The target is UPF0213 protein YazA from Bacillus subtilis.

Target sequence: METNNHFFYVVKCKDNSWYAGYTNDLHKRVKTHNDGKGAKYTKVRRPVELIFAESFSTKREAMQAEYYFKKLTRKKKELYIEEKRNSKEAVYVKAPNEL

Starting nanobody, numbered sequentially along the chain: QWQLVESGGGLVQAGGSLRLSCTASGRTISPLIMGWYRQTAGNEREWVAYILIGGKTNYADSVKGRFTISRDNAKNTVYLQMNSLKPEDTAVYYCAASRTFFPGPMRLSDVDSWGQGTPVTVSS

In silico complex, binder last:
């Protein structure tokens, strides 16, 4: 039974470069990269480590996020991930430690 | 609109066991990181465990070896098996979901959706 799993993800390679992709099975895709059967770029830069992933309701949304991200400079890619986390932190962080 | 609903809480004697369930409606849990948190009166919610999309688990030190998180994507349900319960485990337990993975420890702010909570009381 197929579920609607649509991931935009980013891995960090051995040389500290980043590779972004789309997948419907995040753990399988990362393993495929590390087995040398993923992409030409990652094969020669193994091992890779997952550093960001986001699930979407549709394949289109996940691939749009991937497309947008791939065009960014490295500094803007870092900012994208940081802003995603800080935006969530601003919404969900409670008042400073009451104790 | 989707929601998480916890069940299985209650009163149990120290040394006993409970199994919590969290069932999602309106959305599948398979693409989500799922977790359990707990909260005592006057304190912030405390992380207990999470389970990643591929099934890898992680636990707070205070519950390692006693609690087990699992998921059944076909039933759209996450479980927390709680064994060897102590009075200190008394809390309201919350199911949590996130669609975004960040490296390192899961923060409260990483959670996108919470359940309403199920109370657990462990009596001595």
């Amino acid at each position: 039974m197929e579920t609607n799993n649509h991931f935009f993800y980013v891995v960090k390679c051995k040389d500290n470069s980043w590779y972004a992709g789309y997948t419907n099975d995040l753990h399988k895709r990362v393993k495929t990269h590390n087995d040398g059967k993923g992409a030409k770029y990652t094969k020669v830069r193994r091992p890779v480590e997952l550093i960001f992933a986001e699930s979407f309701s549709t394949k289109r949304e996940a691939m749009q996020a991937e497309y947008y991200f791939k065009k960014l400079t490295r500094k803007k890619k870092e900012l994208y991930i940081e802003e995603k986390r800080n935006s969530k932190e601003a919404v969900y962080v409670k008042a400073p430690n009451e104790l | 609109q989707w929601q998480l609903v916890e069940s299985g809480g209650g009163l149990v004697q120290a040394g006993g066991s409970l199994r919590l369930s969290c069932t999602a409606s309106g959305r599948t849990i398979s693409p989500l990181i799922m977790g359990w948190y707990r909260q005592t009166a006057g304190n912030e919610r405390e992380w207990v465990a999470y389970i990643l999309i591929g099934g890898k688990t992680n636990y707070a030190d205070s519950v390692k070896g006693r609690f087990t998180i699992s998921r059944d994507n076909a039933k759209n349900t996450v479980y927390l098996q709680m064994n060897s319960l102590k009075p200190e485990d008394t809390a309201v337990y919350y199911c949590a979901a996130s669609r975004t993975f960040f490296p390192g420890p899961m923060r409260l702010s990483d959670v996108d959706s919470w359940g309403q909570g199920t109370p657990v009381t462990v009596s001595s």

All structures and binding outcomes described here are computed predictions, not measurements.

The first design makes the swap S109D in CDR3. S109 has no assignable partner, because the starting nanobody cannot be placed reliably on the target. The variant ranks just as poorly. Its placement remains uncertain despite the added negative charge, and the starting sequence stays as the working design.

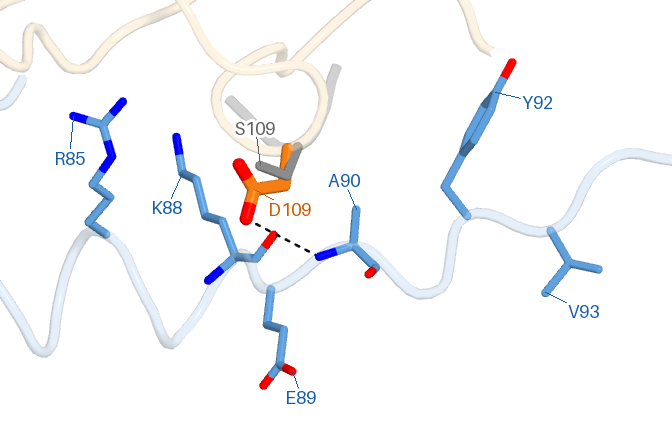
S109D, with the old side chain in gray, the new one in orange and target residues including R85, K88 and E89 in blue. Dashes in these pictures mark polar contacts in a single prediction; the description keeps to bonds found in a majority of the models.

S30Q lengthens a polar side chain in CDR1, where the serine likewise has no defined contacts. This design ranks better and becomes the working design. The nanobody now has a discernible position on the target, yet Q30 makes no consistent contact, so its own interactions do not explain the gain.

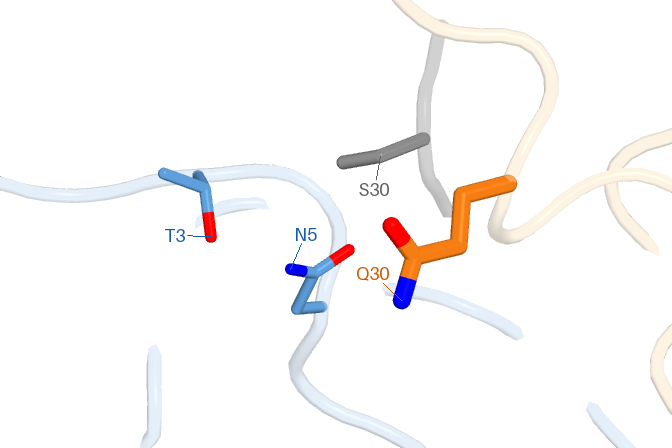
S30Q with target residues T3 and N5.

In CDR2, K56F replaces a lysine that has no regular partner on the target. The predicted effect is strongly negative, and K56 is kept. The complex loses its defined arrangement for reasons the contacts do not reveal, showing that a residue can matter without steadily touching the target.

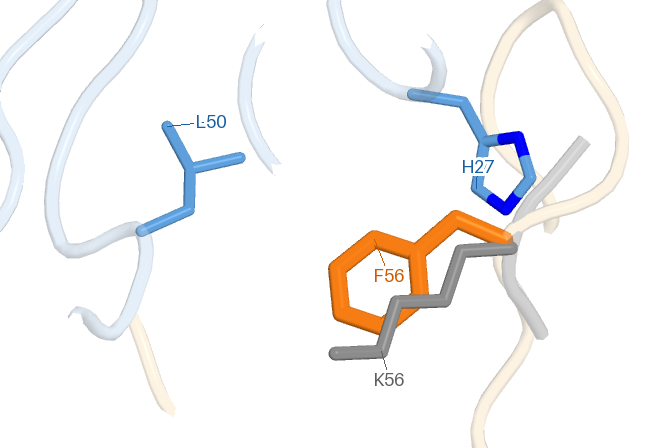
K56F with target residues H27 and L50, the old binder overlaid on the new pose.

I29F puts an aromatic ring in CDR1, in place of an isoleucine that does not consistently reach the target. The design comes out far ahead, and the swap is carried forward. F29 lies against target N5, S55, F56 and S57. As the nanobody shifts, its Q30 gains a backbone hydrogen bond to target N5 and its L32 meets target F7 and A53, while its P31 and I53 leave target F7 and L26, respectively. The broad ring probably anchors CDR1 on a surface that isoleucine could not cover.

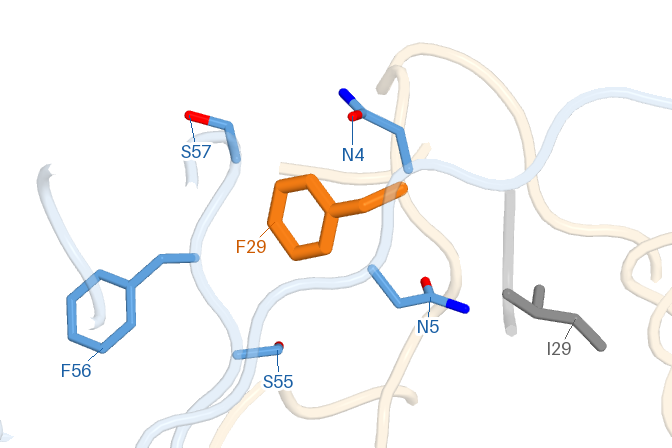
I29F with target residues N5, S55, F56 and S57, the old binder overlaid on the new pose.

P103D exchanges a CDR3 proline, which rests on target I51, for aspartate. The ranking is essentially unchanged, so proline stays. D103 still touches I51 and adds a backbone hydrogen bond with it, but also sits near the negatively charged target E49. The new bond and the repulsion may offset each other.

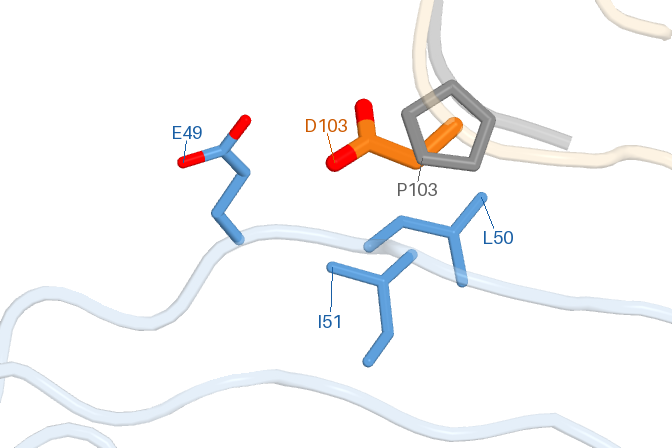
P103D with target residues E49, L50 and I51.

The next design combines F101M and S109N in CDR3. F101 contacts target L50, I51 and F52 and pairs its backbone with that of target A53, while S109 touches target E89. Together the swaps are predicted to strengthen binding, and both enter the working design. In a shifted pose, M101 retains the L50 and I51 contacts and the bond to A53 but gives up F52, and N109 only grazes target K88. Flexible methionine may fit this target strand more easily, although neither swap can be credited alone.

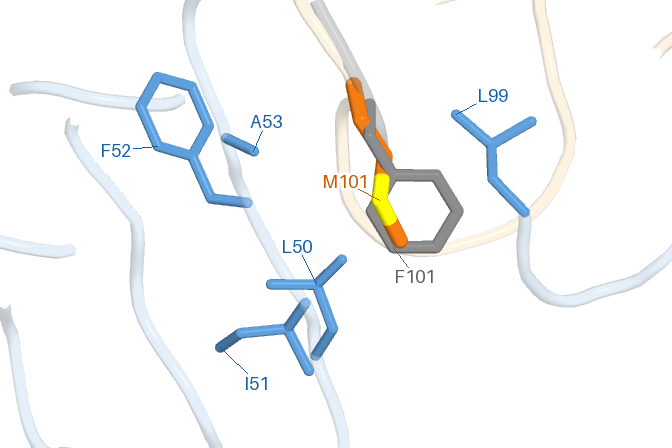
F101M with target residues L50, I51, F52 and A53.

F29L in CDR1 is paired with L108P in CDR3. F29 spans target N5, S55, F56 and S57, whereas L108 has no lasting contact. The pair comes out about level and is not adopted. L29 reaches only N5, and P108 finds no partner. The nanobody moves, losing bonds to target K88 while its R99 gains contacts with target E54 and S55. These gains may compensate for the losses.

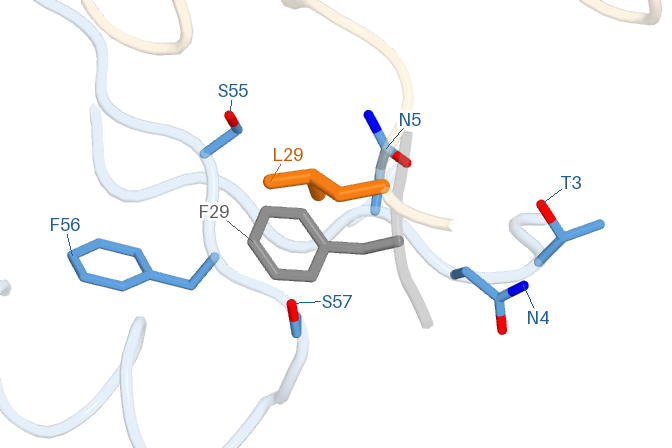
F29L with target residues N5, S55, F56 and S57.

I53Y enlarges a CDR2 residue that leans on target F7. The predicted effect is neutral, leaving the working design as it is. Y53 preserves the F7 contact and both touches and hydrogen bonds to target N5, but binder F29 and Q30 lose their hold on N5. Tyrosine seems largely to take over a partner from CDR1.

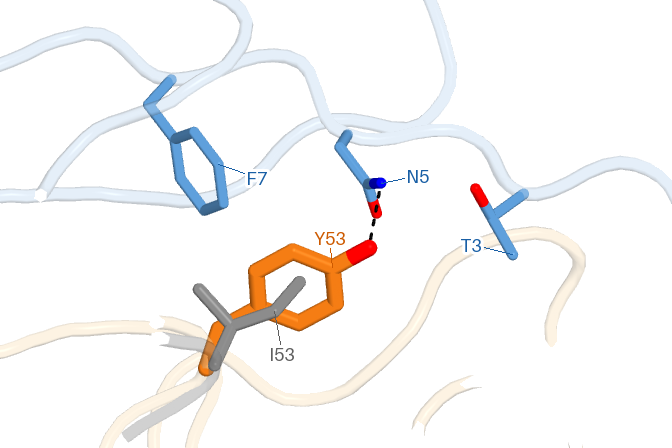
I53Y with target residues T3, N5 and F7.

I53S puts a small polar side chain at the same position beside target F7. This design ranks worse, so isoleucine remains. S53 hardly reaches F7, and CDR1 again loses N5, this time with no substitute from position 53. Taken together, the three residues suggest that this site needs enough nonpolar bulk to cover the F7 ring.

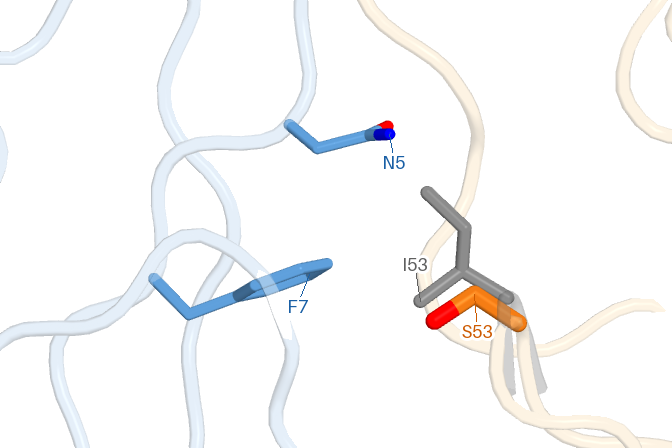
I53S with target residues N5 and F7.

M101F and F102Y alter neighboring CDR3 residues. M101 lies along target L50, I51 and A53, and F102 nestles among target F52, I81, K84 and R85. The combination is predicted to weaken binding and is set aside. F101 regains F52, while Y102 hydrogen bonds to the R85 backbone but loses K84. Elsewhere, binder F29, I53 and P103 lose target F56, F7 and I81, respectively. Accommodating the pair may pull other contacts apart, but the cost cannot be assigned to either swap.

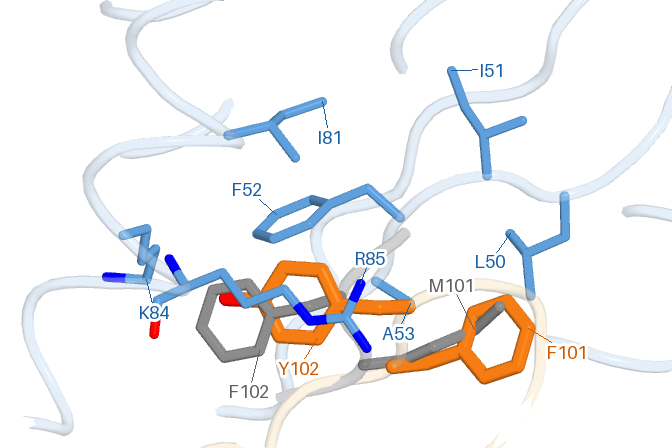
M101F and F102Y with target residues L50, I51, F52, A53, I81, K84 and R85.

I33W introduces a large ring at a CDR1 position with no persistent target contact. The design ranks about the same and is not carried forward. W33 also finds no steady partner, and the shifted nanobody gains some contacts while losing others. Extra bulk here appears to offer little.

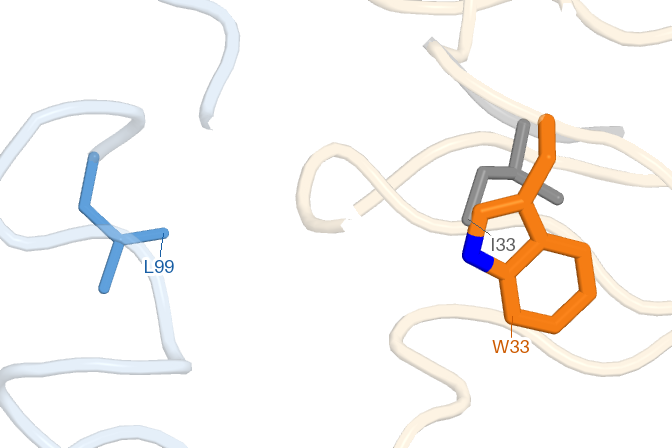
I33W with target residue L99.

Another design makes M101P and N109S. M101 touches target L50 and I51 and bonds to the A53 backbone, while N109 just brushes target K88. The result falls far behind in the prediction, and neither swap is kept. The nanobody can no longer be placed reliably. Proline is the likelier cause, since it lacks a backbone NH and suits strand pairing poorly, whereas earlier designs docked with S109. The paired swaps do not prove this.

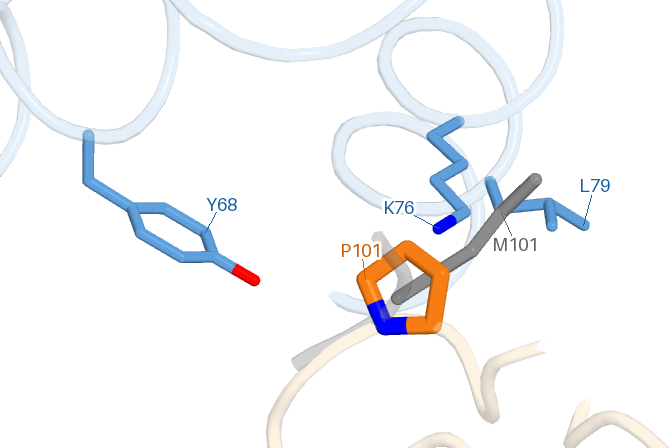
M101P with target residues Y68, K76 and L79, the old binder overlaid on the new pose.

D112S replaces a CDR3 aspartate that forms a salt bridge with target K88. The predicted effect is negative, and D112 stays. S112 has no stable partner, and binder D110 also loses its backbone hydrogen bond to K88. New contacts with target A95 and P96 apparently fail to make up for the lost charge pairing.

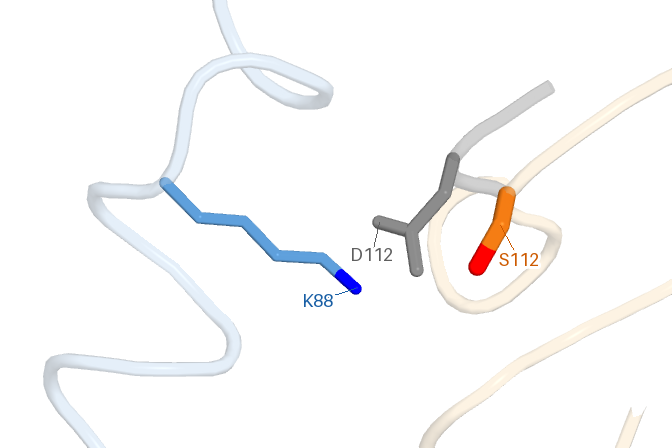
D112S with target residue K88.

L32Y changes the CDR1 leucine that sits against target F7 and A53. The design ranks far worse, and leucine is retained. No dependable arrangement of the complex remains to be inspected, but the longer, rigid tyrosine plausibly does not fit the space that leucine fills.

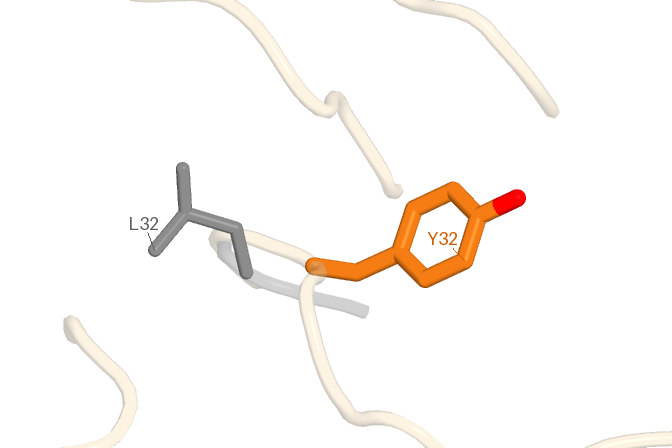
L32Y, with no target residue close enough to be drawn.

The best design overall carries I29F, S30Q, F101M and S109N. It ranks far better than the start and has a confidently predicted interface.

Final sequence: QWQLVESGGGLVQAGGSLRLSCTASGRTFQPLIMGWYRQTAGNEREWVAYILIGGKTNYADSVKGRFTISRDNAKNTVYLQMNSLKPEDTAVYYCAASRTMFPGPMRLNDVDSWGQGTPVTVSS

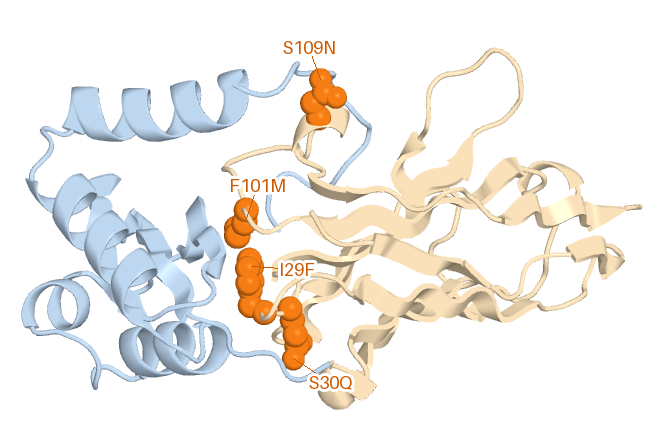
The final complex, with the target in pale blue, the binder in pale orange and side chains that differ from the start as orange spheres.

Against YazA, the predictions favor a binder that combines nonpolar packing, backbone pairing and complementary charge. In CDR1, F29 covers target N5 and S55 to S57, although leucine is tolerated there alongside L108P, and Q30 adds a backbone hydrogen bond to target N5. Around target F7, the preference is for leucine at binder position 32 and a sizable side chain, isoleucine or tyrosine, at 53.

In CDR3, R99 and M101 pair with the backbone of target S55 and A53, while the nonpolar ring of F102 sits between target F52 and the helix bearing I81, K84 and R85. The binder's acidic D110 and D112 form salt bridges with target R85 and K88.

The predictions argue against tyrosine at binder position 32, serine at 53, phenylalanine at 56 and loss of the charge at 112. They also disfavor F101 combined with Y102, and probably proline at 101, where the backbone needs to pair with the target strand.